Biochemist: The target is the bacterial ribosomal RNA large subunit methyltransferase H: MRVEILMVGKYTDKPYRELVDEYLGRCRGRLAVSVVHCRDEAEIRRRIENAERVVALDERGKVLDSMKFAGWISGILRSGLNKLVICLGPSAGLAADIKAAAHEKLALSSFTLNHQLALLVLAEQLYRGLSILAGEPYHKA

The starting design is a 67-residue minibinder: GDEEVDRIIERIRRELEGLKGDPLAEMVSLFLEELRENGPDVYTDEEIVEMLRGFIEYIRERRRESQ

Co-folded model of the target and the binder:
């Protein structure tokens, strides 16, 4: 099971990237998660065209309950999917057609100020959800 | 207003004292830095307060689970 997080931009700034890598590294062995930096939304559209499962995120939405997010991860892990694609929009949000093409739409947090912080919050939530499912303390890495 | 925002930020700093070096503490620091630099230009005071209160809950929930 692999997760690809698609976002527009050529790179993630070092402070954010280091923390994102830390949280995604903690997911290794349970969920293989990678970030794909797309040039523009046209590249996102191309990558989701034939994807098994596409989730669109709106970082301006309400915070997703931690237990509900863990339950959502559990469903993904039991689904038999080979790959999940998560689309993370810019500060202005994902284009309406990308959201319409997604199989699911989720909101993570009301405190995401930009897409790099939204990426970091998503990475932390993935790690936390896996910790909850494993019955482990948050800091067990 | 500004006084309420400052009070909540100080509360967040207290919540972080036991988490020095933890990735969660660094994440919160990045959030506060972004909020200070760009928040007032984009969000109302009410929106900023709501974001800060949400972040306190986020931190506290994780602190409790760290033990």
């Amino acid at each position: 099971m692999r997760v690809e997080i698609l976002m527009v931009g050529k790179y993630t700034d070092k402070p954010y990237r280091e923390l994102v890598d830390e949280y995604l590294g903690r997911c290794r062995g349970r969920l293989a998660v990678s970030v794909v930096h797309c040039r523009d939304e046209a590249e996102i559209r191309r990558r989701i065209e034939n994807a098994e499962r596409v989730v669109a995120l709106d970082e301006r939405g309400k915070v997703l309950d931690s237990m509900k997010f863990a339950g959502w991860i559990s469903g993904i892990l039991r689904s038999g999917l080979n790959k999940l694609v998560i689309c993370l929009g810019p500060s202005a949000g994902l284009a309406a057609d990308i959201k319409a093409a997604a199989h699911e739409k989720l909101a993570l947090s009301s405190f995401t100020l930009n897409h790099q912080l939204a990426l970091l919050v998503l990475a932390e939530q993935l790690y936390r959800g896996l910790s909850i499912l494993a019955g482990e303390p948050y800091h067990k890495a | 207003g500004d006084e309420e925002v400052d009070r909540i930020i100080e509360r967040i700093r207290r919540e972080l004292e036991g988490l020095k070096g933890d990735p969660l503490a660094e994440m919160v620091s990045l959030f506060l830095e972004e909020l200070r630099e760009n928040g007032p230009d984009v969000y109302t005071d009410e929106e900023i307060v709501e974001m800060l209160r949400g972040f306190i809950e986020y931190i506290r929930e994780r602190r409790r689970e760290s033990q």

Where do they meet?

Structural biologist: Mainly the binder's second and third helices cover a hydrophobic patch, formed by the target's F111, L113, L117 and L120, and a polar area around E124 and R128. Target residues P15 to R26 and the Y138–H139 loop flank the site. All structures and effects on binding here are computed, not measured.

Biochemist: The starting design is our baseline. Binder L35, Y43 and M51 touch target L113, M51 also meets F111, and binder R62 forms a salt bridge with target E124. Do L35F, Y43F, M51Q and R62K together hurt predicted binding?

Structural biologist: Yes, badly. K62 keeps the bridge, but the other three leave target L113 for T112. Uncovering that leucine may be the cost, though no substitution is isolated.

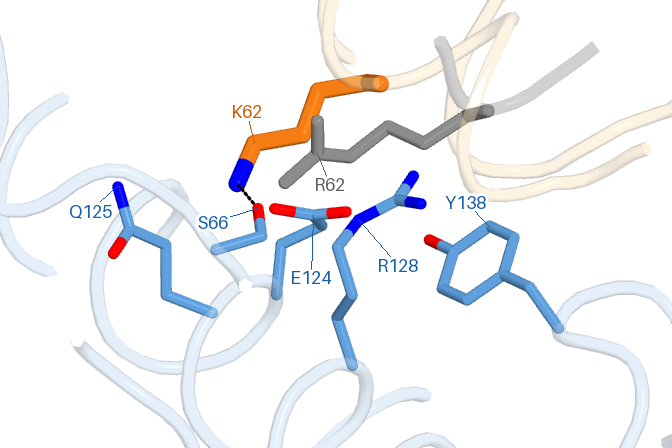
Binder R62K near target E124 and R128, with the old side chain gray, the new one orange and target residues blue. The close-ups each come from a single predicted structure, whose polar contacts are dashed; the text follows the consensus of the predictions, so the two can differ.

Biochemist: Binder P23 rests on target E22, Y23 and R26; binder E26 on L19; Y58 on F111 and E124; and E65 pairs with R128. Does modelled binding survive P23K, E26W, Y58T and E65H?

Structural biologist: No, it weakens sharply. The binder cannot be placed reliably, so there are no new contacts to interpret.

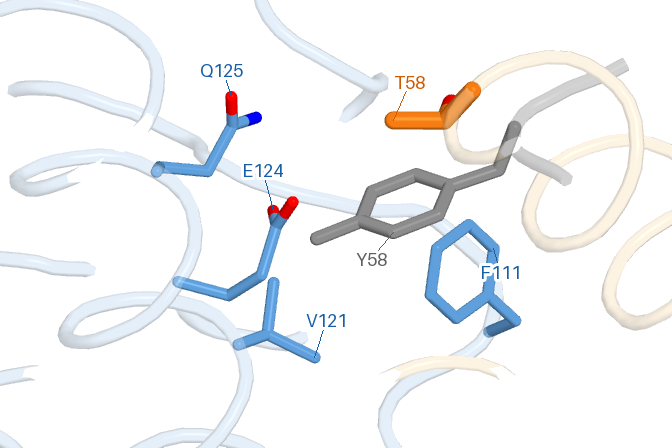
Binder Y58T, overlaid on the baseline pose, near target F111 and E124.

Biochemist: Besides bridging to target E124, binder R62 hydrogen-bonds to Q125 and lies against R128 and Y138. Should I expect R62L to bind better or worse?

Structural biologist: Far worse, by prediction. Leucine still touches target E124 and R128 but offers neither charge nor a side-chain hydrogen bond, which suggests that packing alone is insufficient here.

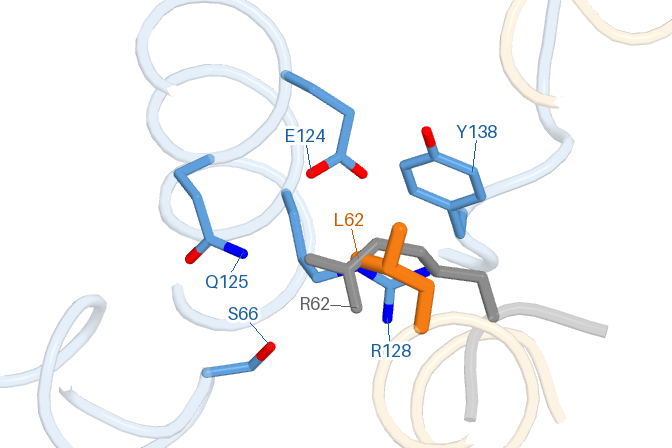
Binder R62L near target E124, Q125 and R128.

Biochemist: Binder F31, on the second helix, nestles against target F111, L113 and L117. Compared with the baseline, does F31N improve predicted binding?

Structural biologist: No, it declines steeply, and no dependable pose emerges. A small polar amide is probably a poor replacement for a ring among hydrophobic neighbors.

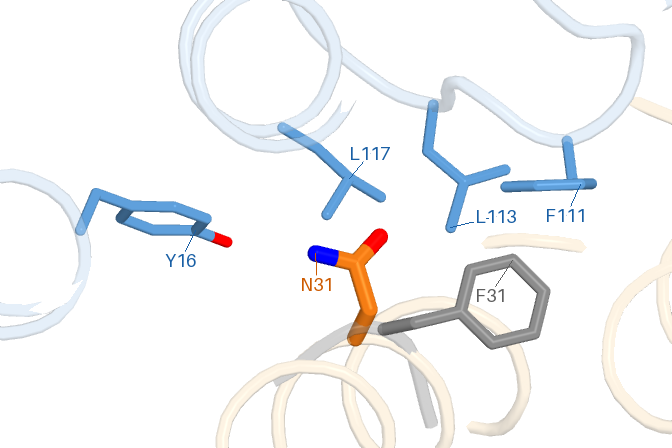
Binder F31N, overlaid on the baseline pose, near target F111, L113 and L117.

Biochemist: Would E26F, Y43L, M51F and E65I make a better binder? The original residues touch target L19, L113, F111 with L113, and R128, respectively.

Structural biologist: Probably not; the prediction is much worse, with an uncertain pose. All the replacements are hydrophobic, but I cannot tell which does the damage.

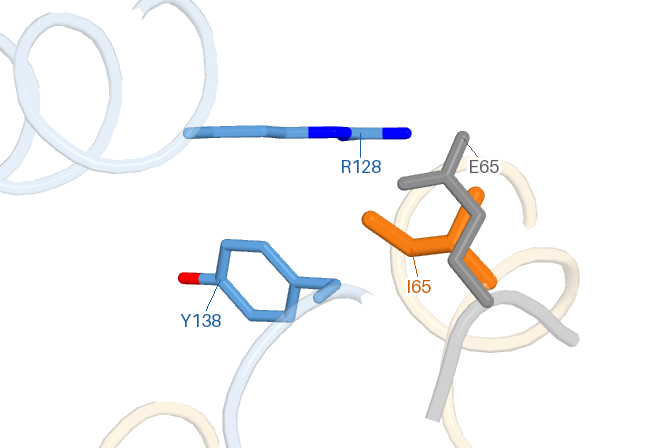
Binder E65I near target R128 and Y138.

Biochemist: Binder F31 and M51 cover the hydrophobic patch, E61 bonds to target S66 and R128, and R62 to E124. Do F31Y, M51N, E61D and R62K hurt predicted binding?

Structural biologist: Yes, plainly. Y31 and N51 both lose target L113, and binder positions 61 and 65 lose their salt bridges to R128. Either loss could contribute.

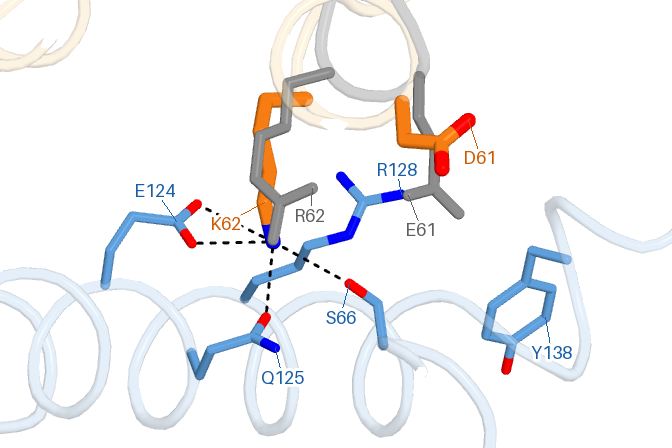
Binder R62K and E61D near target S66, E124 and R128.

Biochemist: Back to binder R62 and its bonds to target E124 and Q125. Does modelled binding come through R62Y intact?

Structural biologist: No, it weakens greatly. Tyrosine lies against target R128 and hydrogen-bonds to it, but abandons E124, while binder D22 lets go of target H139. As with leucine, the missing positive charge is a likely cause.

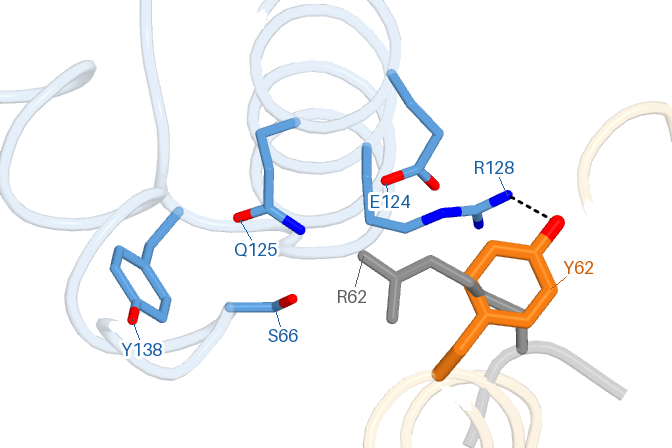
Binder R62Y near target E124, Q125 and R128.

Biochemist: Binder E34 leans on target L113 and hydrogen-bonds to N114. If I'm considering ordering E34L, is it predicted to bind better or worse?

Structural biologist: Much worse. The binder adopts a different pose, with L34 on target P15. The glutamate's hydrogen bond may help hold the helix in register.

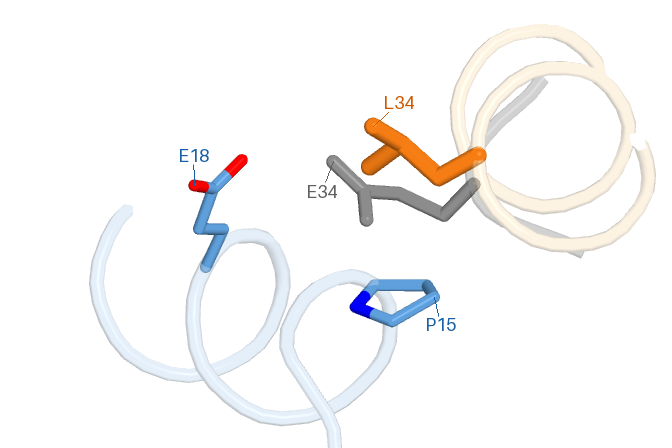
Binder E34L near target P15 and E18, with the old binder overlaid on the new pose.

Biochemist: Binder G1 has no lasting contact, E61 and E65 pair with target R128, and R62 with E124. Does combining G1S, E61D, R62K and E65F improve predicted binding?

Structural biologist: No, it is on a par, so the baseline stays. K62 preserves the bonds to target E124 and Q125, and F65 settles on S66, M67 and I132. Binder D22 leaves H139 and takes over pairing with R128. Lysine seems tolerable in this company, though gains and losses may cancel.

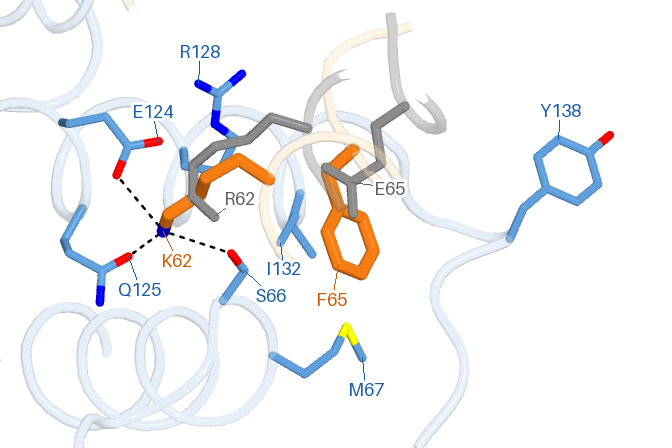
Binder R62K and E65F near target M67, E124, R128 and I132.

Biochemist: Would P23F, F31Y, Y43H and R62K help? Binder P23 sits on target E22, Y23 and R26, F31 and Y43 share L113, and R62 bridges to E124.

Structural biologist: Probably not; predicted binding is far worse. The pose shifts: F23 retains only target Y23, Y31 just grazes L117, H43 loses steady contact, and K62 misses E124. The losses are too widespread to blame on one substitution.

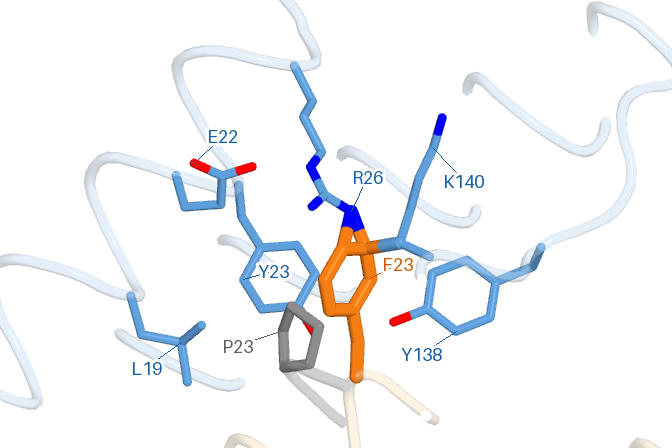
Binder P23F near target E22, Y23 and R26.

Biochemist: Binder E61, on the third helix, hydrogen-bonds to target S66 and forms a salt bridge with R128. Does E61D alone hurt predicted binding?

Structural biologist: No, it helps, and this variant becomes the baseline. Aspartate keeps both interactions and adds a backbone hydrogen bond to target R128. Binder Y58 gains target Q125 and R62 gains S66, although E65 loses its backbone bond to Y138. The shorter acid may seat the helix more snugly, a benefit that other substitutions could have masked earlier.

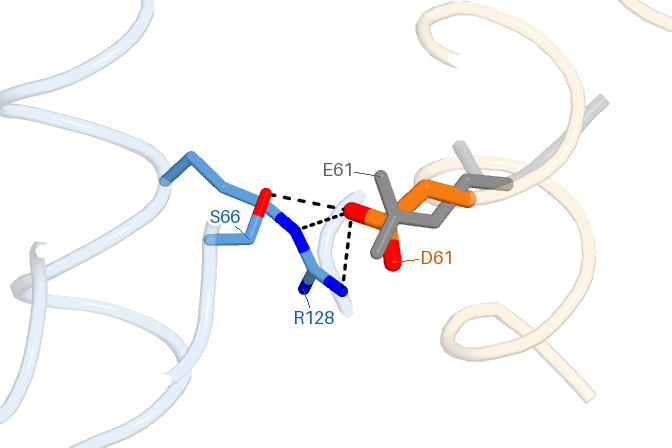
Binder E61D near target S66 and R128.

Biochemist: Binder L24 bonds through its backbone to target Y23, E26 touches L19, F31 covers the hydrophobic patch, and Y58 spans F111, V121, E124 and Q125. Does modelled binding survive L24V, E26D, F31W and Y58A?

Structural biologist: No, it falls far below the baseline, without a trustworthy pose. Removing one ring and enlarging another could spoil the fit, but that is conjecture.

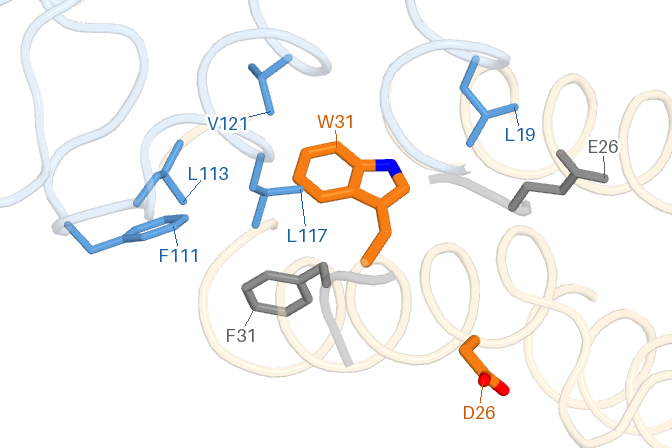
Binder F31W and E26D near target L19, F111, L113 and L117.

Biochemist: Binder D6 makes no steady contact, binder L19 touches target H139, E26 touches target L19, and M27 lies on L120, V121 and E124. With D6E, L19F, E26R and M27L, should I expect better or worse binding?

Structural biologist: Better; predicted binding improves, and all four join E61D in the baseline. F19 reaches target Y138 as well as H139. Binder R26 still touches target L19 and adds a salt bridge to E18. L27 keeps L120 and E124, while E6 stays off the interface. The ring and the charge reversal are plausible contributors, but neither is isolated.

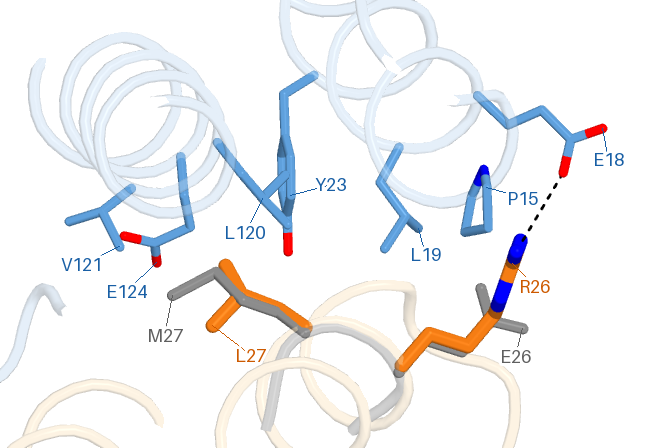
Binder M27L and E26R near target E18, L19, L120 and E124.

Biochemist: Binder D22 hydrogen-bonds to target H139, L24 contacts Y23 and Y138, G54 skims F111, and Y58 covers F111, V121 and E124. Do D22Y, L24M, G54K and Y58R improve on the baseline's predicted binding?

Structural biologist: No, it drops sharply, and the placement is unreliable. Positive charges beside target F111 may be unwelcome, though the other substitutions could equally matter.

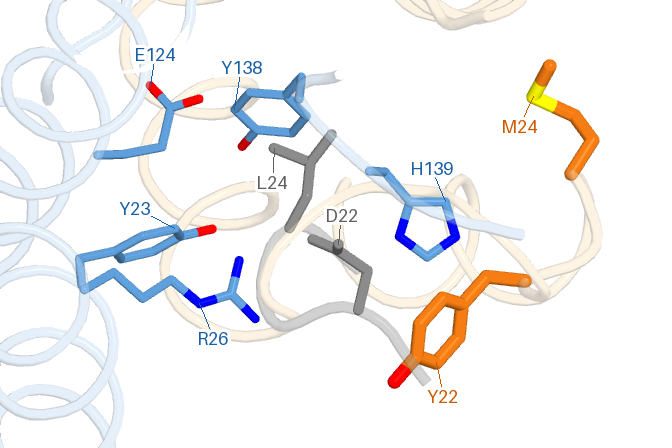
Binder D22Y and L24M, overlaid on the baseline pose, near target Y23, Y138 and H139.

Biochemist: Would L24F, F31W, Y43N and E65K make it better? Binder L24 meets target Y23 and Y138, F31 and Y43 share L113, and E65 pairs with R128.

Structural biologist: Probably not; it looks far worse in the prediction. The binder shifts, putting F24 on target L120 and E124, and W31 on Q116, L117 and L120. N43 and K65 hardly engage, and binder F19 and D22 leave target H139. Extra bulk may displace the helix, and lysine cannot pair with R128.

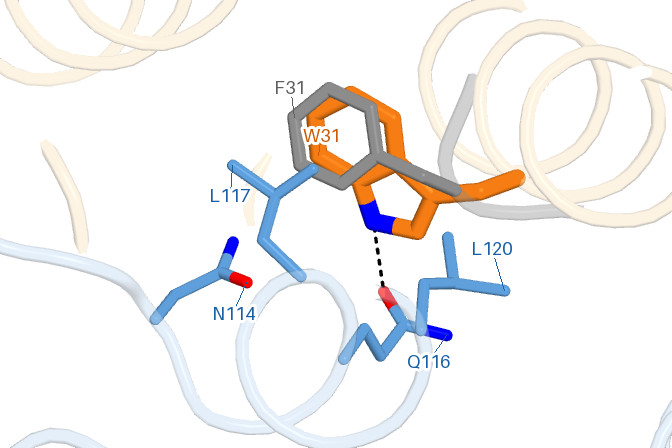
Binder F31W near target Q116, L117 and L120, with the old binder overlaid on the new pose.

Biochemist: Besides pairing with target R128, binder E65 touches I132 and shares a backbone hydrogen bond with Y138. Does E65Y hurt predicted binding?

Structural biologist: Yes, clearly. Tyrosine lies on target S66, M67 and I132, giving up both bonds, and the hold on H139 loosens. Those losses may matter, but phenylalanine sat similarly in a variant that broke even, so contacts alone don't settle it.

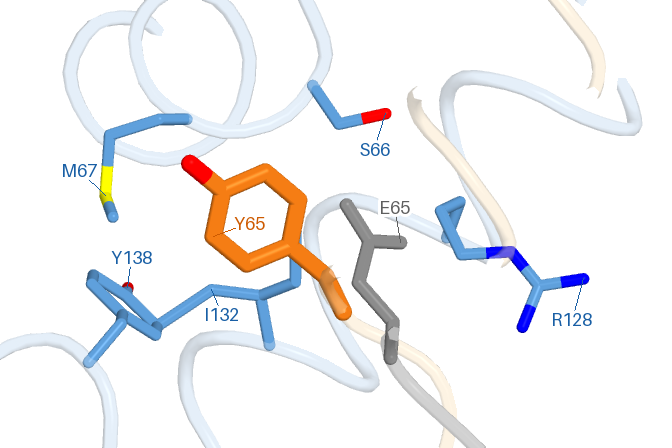
Binder E65Y near target M67, R128, I132 and Y138.

Biochemist: Which design comes out best?

Structural biologist: The one carrying D6E, L19F, E26R, M27L and E61D, which has a confidently modelled interface and far better predicted binding than the start: GDEEVERIIERIRRELEGFKGDPLARLVSLFLEELRENGPDVYTDEEIVEMLRGFIEYIRDRRRESQ

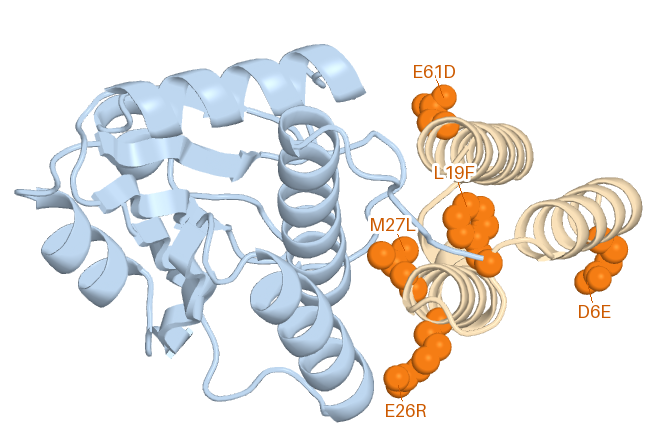
The final complex, with the target pale blue, the binder pale orange and the substituted side chains as orange spheres.

Biochemist: So what does this target want from a binder?

Structural biologist: The predictions favor hydrophobic cover for target F111 and L113, from binder F31, supported by L35, Y43, M51, F55 and Y58, with E34 bonding to target N114 at the edge. Next door they favor matched charges: a cation at binder position 62 for target E124, and acids at 61 and 65 for R128, with aspartate preferred at 61. On the flanks, binder F19, R26 and L27 are favored as part of a group, meeting target Y138, E18 and L120, respectively.

The single substitutions argue against a small polar residue at binder position 31, leucine at 34, an uncharged residue at 62 and tyrosine at 65. Every variant replacing F31 or Y58 also fares worse in the predictions, although for Y58 the evidence comes only from combinations.